User: The target is a metal-binding protein from Alphaproteobacteria.

Target sequence: MRFRQLAASIALSGIASAGAAQTAMTVAKDPSCGCCTAWSEIMQSAGYAVTIENTSYDALDDLKASRGVPDRMAGCHTATIEGYTIEGHVPAADIDRLLAKRPDAIGLAVPGMPMGSPGMGPETSRDAYDVILIGADGGTEVFASYPAR

Starting minibinder: RTRAQRLRRKLRHLIQKTIGSASPARRYYYKEVWRRFDADEDATLAVARELARDTEEDARHNPVAARLLEFVREALRQ

Modelled complex:
């Protein structure tokens, strides 16, 4: 007696649960930059799909200039998200607010590497710093302020 | 970009990285240098000379400070 197994091909029509696609962020940084890596990890924890592009200093400097980052606004690393430039150690909350508002702008900057900014040591020992909006015309204005602690 | 502009841009970057890597005691020093450097574009060479004198001890134990010291020494030879 032979058993005939009818393999019913059930095409699983995958209505997969709709997971929201993570917003993509690309971070260009010097390969050896520890604070840039720490910032990138904070961005991942905030829900962005982060891709790292390791870049020599000279290429990174040229990239920032090509994106319209003023020299005075330069941080350690530079990122892009949704057509905006995010220069340096910008808090995720300010990036969220930028994307909600969608101003006609180049993006945001935190000039330098202020201690206690995201990726720059504990926030409880924070230097005062501003998050700067870089307008489409290259003009700058304060977007958020973080007082010293 | 002129040579002076390239020098200043790379010096800006290296001072900032050194602040991030410095011990708490030395971080205060590099932050003060940063403040003077940032406030005055004409201070670039004076800051480089100061750093060439005042970074030697840190450079023995801190590779980031060593890169800063090497850069300012080379820049001052020109």
């Amino acid at each position: 007696m032979r058993f005939r197994q009818l393999a019913a091909s059930i095409a699983l029509s995958g209505i997969a649960s709709a997971g929201a696609a993570q917003t993509a962020m690309t971070v260009a940084k010097d390969p050896s930059c520890g604070c840039c890596t720490a910032w990138s990890e904070i961005m991942q924890s905030a829900g962005y799909a982060v891709t790292i592009e390791n870049t020599s200093y000279d290429a990174l400097d040229d990239l920032k200039a090509s994106r319209g980052v003023p020299d005075r606004m330069a941080g350690c690393h530079t990122a892009t998200i949704e057509g905006y430039t995010i220069e340096g150690h910008v808090p995720a909350a300010d990036i969220d607010r930028l994307l909600a508002k969608r101003p006609d702008a180049i993006g945001l900057a935190v000039p330098g590497m202020p201690m206690g900014s995201p990726g720059m040591g504990p926030e409880t020992s924070r230097d005062a710093y501003d998050v700067i909006l870089i307008g489409a015309d290259g003009g700058t204005e304060v977007f958020a302020s973080y007082p010293a602690r | 970009r002129t040579r002076a502009q390239r020098l200043r841009r790379k010096l800006r970057h290296l001072i900032q990285k050194t602040i991030g890597s410095a011990s708490p005691a030395r971080r205060y020093y590099y932050k003060e240098v940063w403040r003077r450097f940032d406030a005055d574009e004409d201070a670039t060479l004076a800051v480089a000379r100061e750093l060439a004198r005042d970074t030697e001890e840190d450079a023995r134990h801190n590779p980031v400070a060593a890169r800063l010291l090497e850069f300012v020494r080379e820049a001052l030879r020109q």

All structures and changes in binding here are predictions, not measurements.

Binder Trp34, in helix 2, has no steady target contact. Does Trp34→Tyr leave binding unchanged?

Advisor: No, predicted binding goes up. Tyr34 rests against target Gly112, perhaps because the smaller ring fits closer to the backbone there. This variant becomes the parent sequence.

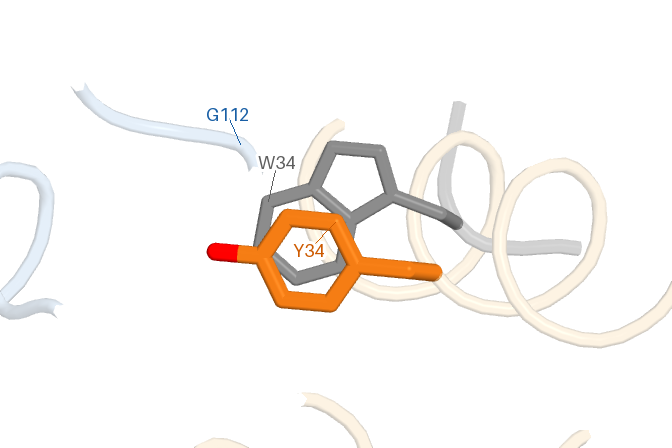
Trp34→Tyr near target Gly112, with the old side chain gray, the new one orange and target residues blue. Throughout, dashed lines are the polar contacts of just the one model drawn; some don't hold up in repeat predictions, and the text doesn't count them.

User: In helix 1, binder Lys17 forms a salt bridge with target Asp30 and a hydrogen bond with Ser32, while binder Arg67 in helix 4 has no steady contact. Is Lys17→Thr/Arg67→Ile tighter, looser or the same?

Advisor: Far looser in the prediction, with no reliable bound arrangement. Short, neutral threonine cannot replace the salt bridge, though either mutation could be responsible.

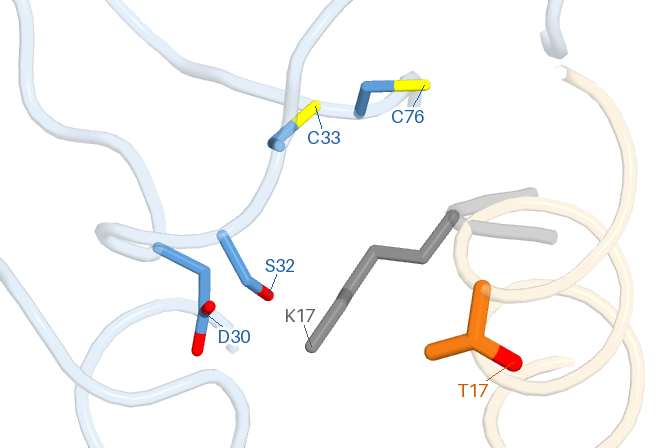
Lys17→Thr with target Asp30, Ser32, Cys33 and Cys76.

User: Binder Gln16, in helix 1, hydrogen-bonds to the target's Ala74 backbone and touches Gly75 and Met113. Binder Tyr28, in helix 2, has no lasting contact. Is Gln16→Phe/Tyr28→Glu worse than the parent sequence?

Advisor: No, it is predicted to be better, and both mutations carry forward. Phe16 lies against target Gly112 and Met113, and binder Arg12 now bonds to the Ala74 backbone. Glu28 makes no steady contact, so nonpolar packing is a plausible explanation, but the two effects are not separated.

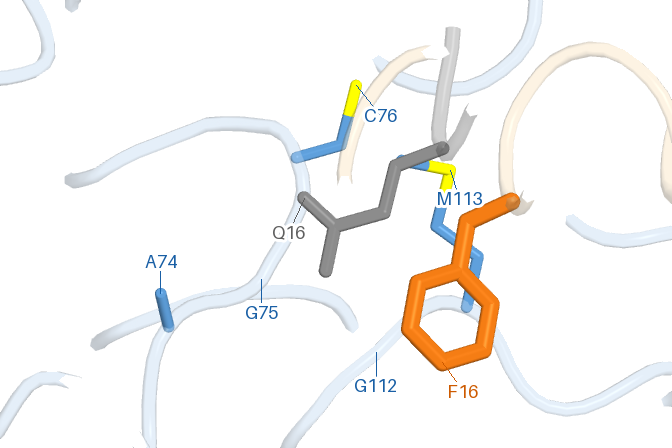
Gln16→Phe with target Ala74, Gly75, Gly112 and Met113.

User: Binder Arg1, in the terminal loop, pairs with target Asp61 and Asp71, and binder Arg27 in helix 2 leans on target Met115. True or false: Arg1→Asn/Arg27→Leu binds about as well as the parent sequence?

Advisor: False; predicted binding is far worse, with no dependable placement. Removing two positive charges may weaken attraction to this acidic site.

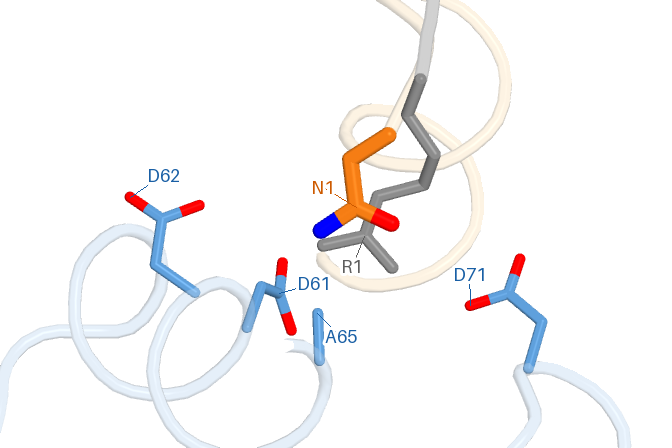
Arg1→Asn with target Asp61, Asp62, Ala65 and Asp71.

User: Binder His13, in helix 1, touches target Tyr57 and Cys76, and binder Phe16 covers target Gly112 and Met113. Does His13→Ala/Phe16→Leu leave binding unchanged?

Advisor: No, computed binding falls sharply. Ala13 only grazes target Asp61, while Leu16 meets target Ala74, Gly75, Gly112 and Met113. The binder shifts, losing polar contacts from its Arg1, Arg9 and Arg12. Losing the histidine ring may unseat the helix, though neither mutation is isolated.

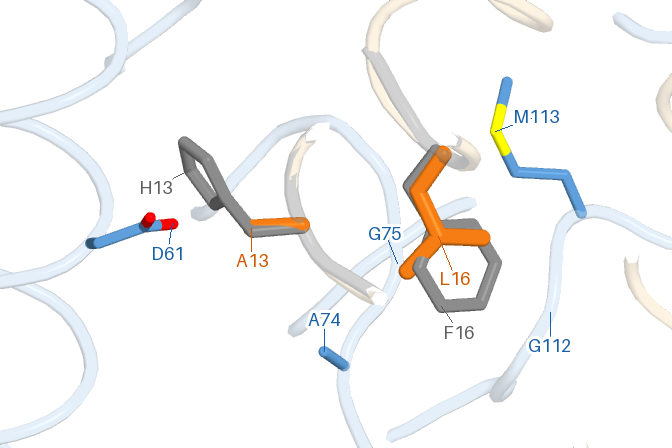
His13→Ala/Phe16→Leu with target Asp61, Ala74 and Met113, the old binder overlaid on the new pose.

User: Binder Arg27 rests on target Met115. What is the verdict on Arg27→Met alone: tighter, looser or the same?

Advisor: Much looser, as modelled. Met27 still touches Met115, so the contacts do not explain the drop; the lost charge may matter.

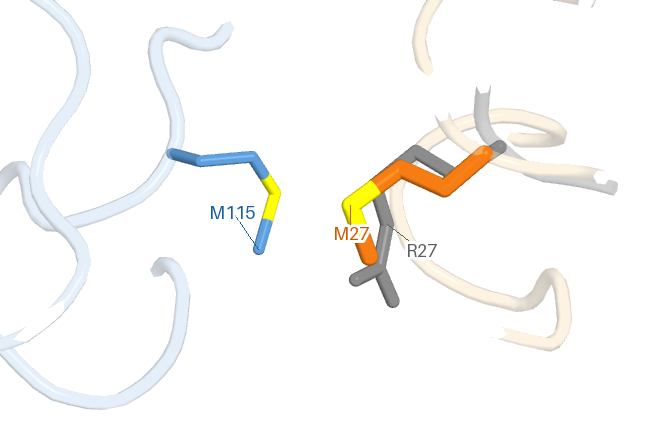
Arg27→Met beside target Met115.

User: Binder Arg1 pairs with target Asp61 and Asp71, and binder Lys10 in helix 1 lies along target Tyr57. Is Arg1→Glu/Lys10→Arg worse than the parent sequence?

Advisor: Yes, it is predicted to be far worse, and no convincing complex forms. Glu1 could repel the aspartates, or Arg10 could fit poorly.

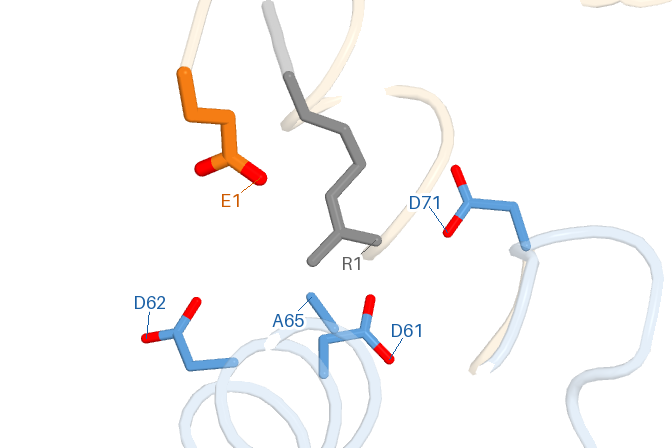
Arg1→Glu with target Asp61, Asp62, Ala65 and Asp71.

User: Binder Arg9, in helix 1, forms salt bridges with target Asp61 and Asp71, and its backbone bonds to target Tyr57. True or false: Arg9→Glu and the parent sequence bind about equally?

Advisor: False; expected binding is far weaker, with no trustworthy pose. Reversing the charge probably turns attraction to both aspartates into repulsion.

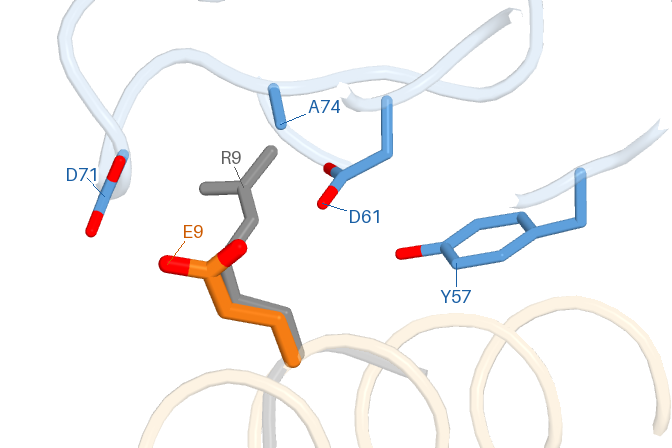
Arg9→Glu overlaid on the earlier pose, with target Tyr57, Asp61 and Asp71.

User: Binder Lys10 contacts target Tyr57. Does Lys10→Thr leave binding unchanged?

Advisor: No, predicted binding drops steeply, and the binder's position becomes uncertain. Threonine may be too short to cover the ring, and it suits helices less well.

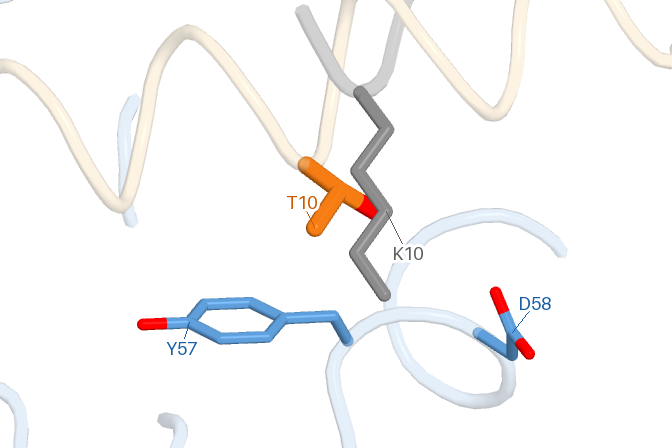
Lys10→Thr with target Tyr57 and Asp58.

User: At that same contact, is Lys10→Trp tighter, looser or the same?

Advisor: Far looser by prediction, again without a reliable complex. A bulky, rigid ring apparently cannot stand in for a flexible, charged chain.

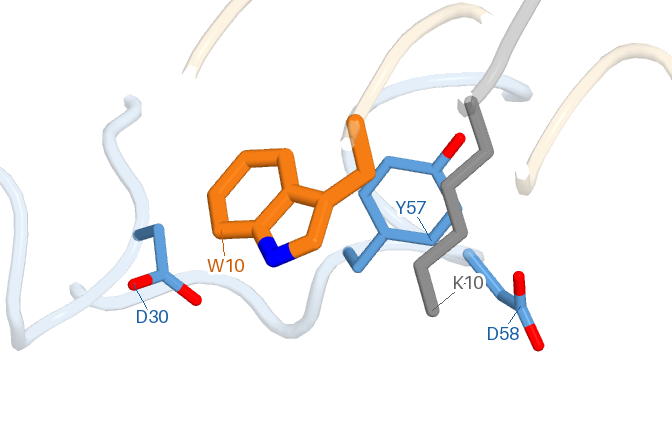
Lys10→Trp with target Asp30, Tyr57 and Asp58.

User: Is Lys10→Leu, also beside target Tyr57, worse than the parent sequence?

Advisor: Yes, computed binding is far worse, with no settled placement. Leucine favors helices and is nonpolar, so those traits seem insufficient. Lysine's reach and charge probably both count.

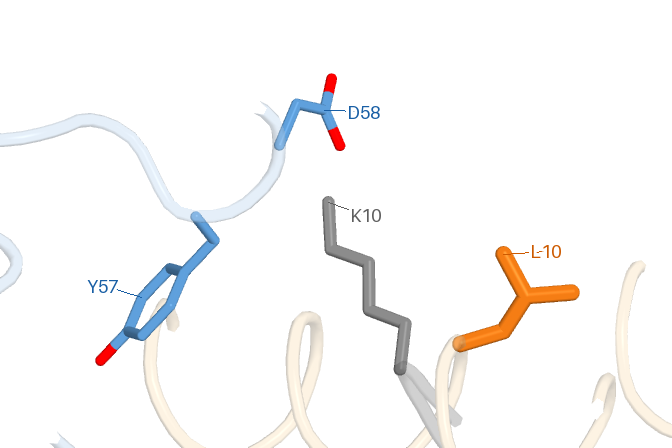
Lys10→Leu with target Tyr57 and Asp58.

User: In the current parent sequence, binder Lys17 touches target Met113. True or false: Lys17→His binds about equally?

Advisor: False; it is predicted to bind worse. His17 reaches target Cys33, Cys76 and Met113, but that packing may not repay the loss of a long, positive side chain near target Asp30.

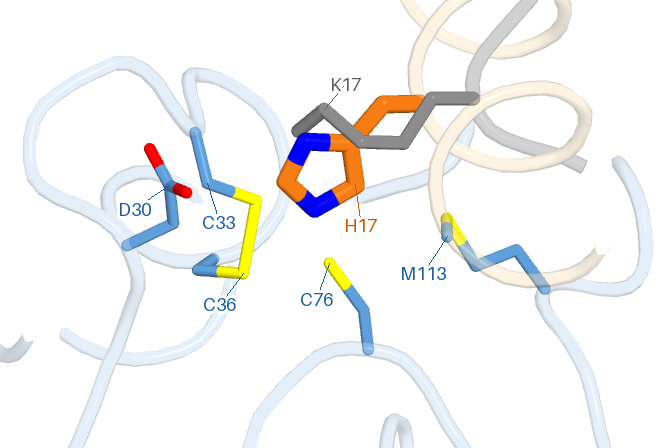
Lys17→His with target Asp30, Cys33, Cys76 and Met113.

User: In binder helix 2, Glu28 has no steady partner and Lys31 forms a salt bridge with target Asp127. Does Glu28→Ser/Lys31→Gln leave binding unchanged?

Advisor: No, modelled binding goes down greatly. Gln31 bonds to the target's Met113 backbone and touches Met115, but the salt bridge is gone. The binder also shifts, and its Arg12, His13 and Lys17 lose contacts. That rearrangement may be the cost, and either mutation could cause it.

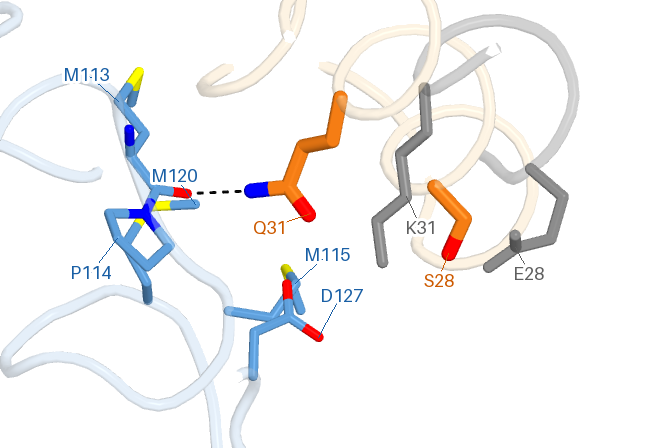
Glu28→Ser/Lys31→Gln with target Met113, Met115 and Asp127.

User: Binder Phe16 sits on target Gly112 and Met113, and binder Arg27 on target Met115. Is Phe16→Val/Arg27→Lys tighter, looser or the same?

Advisor: Predicted to be much looser, with no credible bound structure. Valine may underfill the patch, or lysine may lack arginine's reach despite keeping its charge.

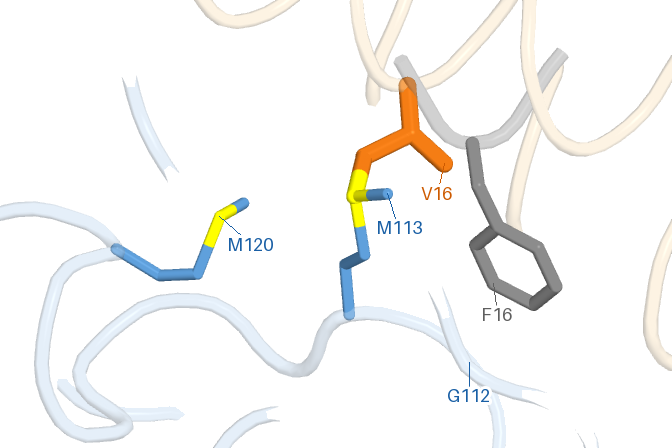
Phe16→Val with target Gly112, Met113 and Met120.

User: Binder Arg67 only brushes target Ser32. Is Arg67→Glu worse than the parent sequence?

Advisor: No, predicted binding is better, and this becomes the parent sequence. Glu67 lies near the like-charged target Asp30, which does not explain the gain. A shift of the binder might: its Lys10 backbone bonds to target Tyr57, and its Arg12 trades target Ala74 for a salt bridge and backbone hydrogen bond with Asp71.

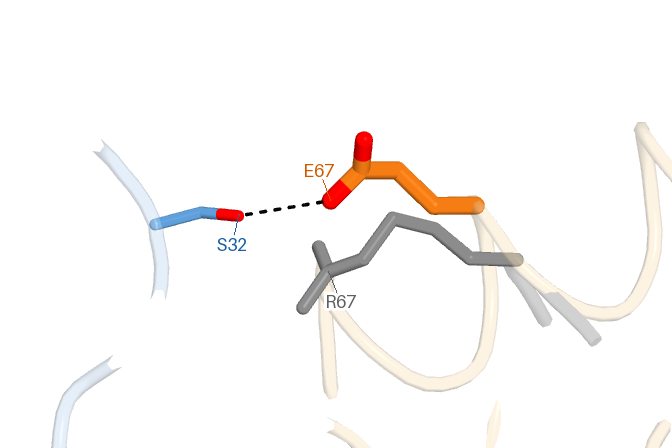
Arg67→Glu near target Ser32.

User: Binder His13 now hydrogen-bonds to target Asp30 and touches Tyr57, while binder Lys31 meets target Met115 and pairs with Asp127. True or false: His13→Phe/Lys31→Gln and the parent sequence bind about equally?

Advisor: True, as predicted, so the parent sequence stays. Phe13 contacts target Asp30, Tyr57 and Leu60, and Gln31 bonds to the target's Met113 backbone. These contacts may offset the lost polar ones, including hydrogen bonds from binder Arg9 and Arg12.

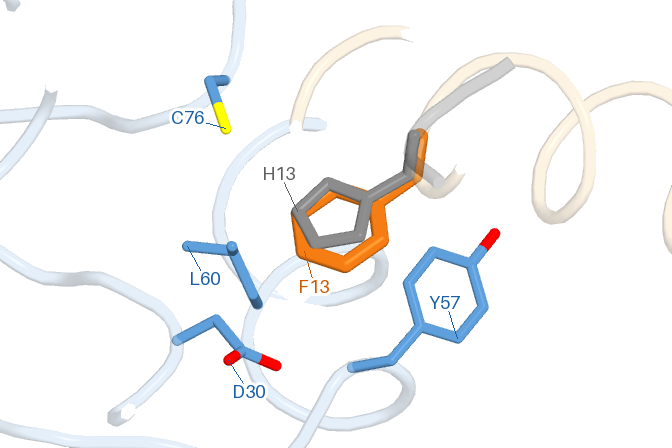
His13→Phe with target Asp30, Tyr57, Leu60 and Cys76.

User: Binder Arg12 holds both the side chain and backbone of target Asp71. Does Arg12→Tyr leave binding unchanged?

Advisor: No, expected binding falls a long way. Tyr12 finds no steady contact, probably because a neutral ring cannot reproduce arginine's charge and hydrogen bonding.

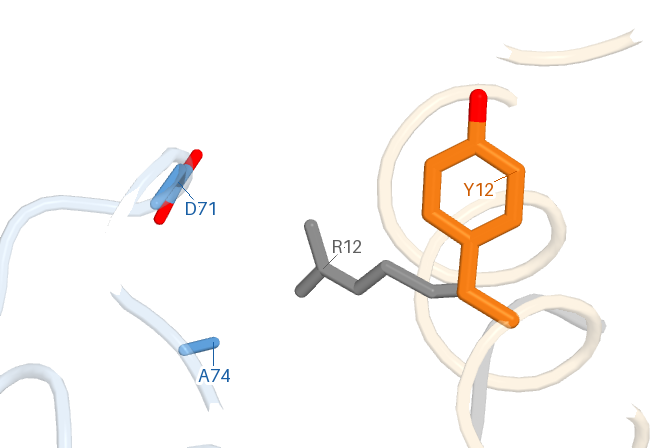
Arg12→Tyr with target Asp71 and Ala74.

User: Binder Phe16 now touches target Gly75, Cys76, Gly112 and Met113, and binder Lys31 still meets target Met115 and Asp127. Is Phe16→Leu/Lys31→Gln tighter, looser or the same?

Advisor: Tighter in the prediction, and both are kept. Leu16 nestles against target Ala74, Gly75, Gly112 and Met113, while Gln31 hydrogen-bonds to target Asp127 and the Met113 backbone. A better joint fit may outweigh the salt bridges lost at binder positions 12 and 31. Each mutation also appears in a much poorer variant, so context seems to matter.

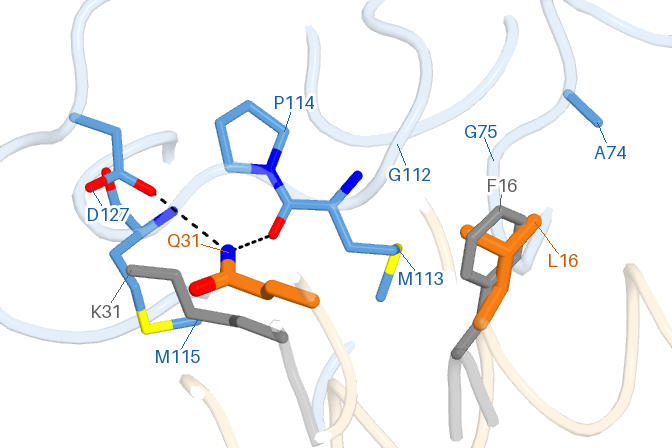
Phe16→Leu/Lys31→Gln with target Ala74, Gly112, Met113 and Asp127.

User: Which design is best overall?

Advisor: That variant, which carries Gln16→Leu/Tyr28→Glu/Lys31→Gln/Trp34→Tyr/Arg67→Glu relative to the start. It is predicted to bind far better than the starting design, with a confidently modelled interface.

Final sequence: RTRAQRLRRKLRHLILKTIGSASPARREYYQEVYRRFDADEDATLAVARELARDTEEDARHNPVAAELLEFVREALRQ

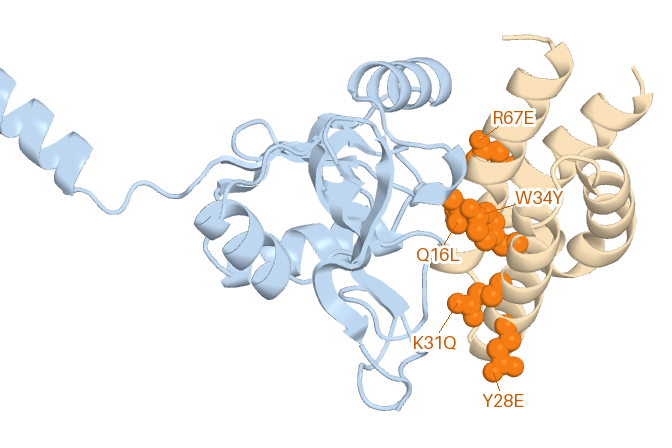
The final complex, with the target pale blue, the binder pale orange and side chains that differ from the start as orange spheres.

User: What does this target want from a binder?

Advisor: The predictions favor long, positive side chains along binder helix 1: Arg9 and Arg12 facing the target's Asp61 and Asp71 patch, Lys10 on target Tyr57, and Lys17 by target Asp30. Between them, they favor a ring at position 13 and a sizeable nonpolar residue at 16, against target Gly112 and Met113.

On helix 2, they favor Arg27 on target Met115, a polar partner at 31 for target Asp127, and Tyr34 by target Gly112. Glu67 in helix 4 is also preferred, possibly for an indirect effect.

They disfavor reversing the charge at binder position 9 or putting neutral residues at 10, 12, 17 or 27, even where the replacement still packs against the target.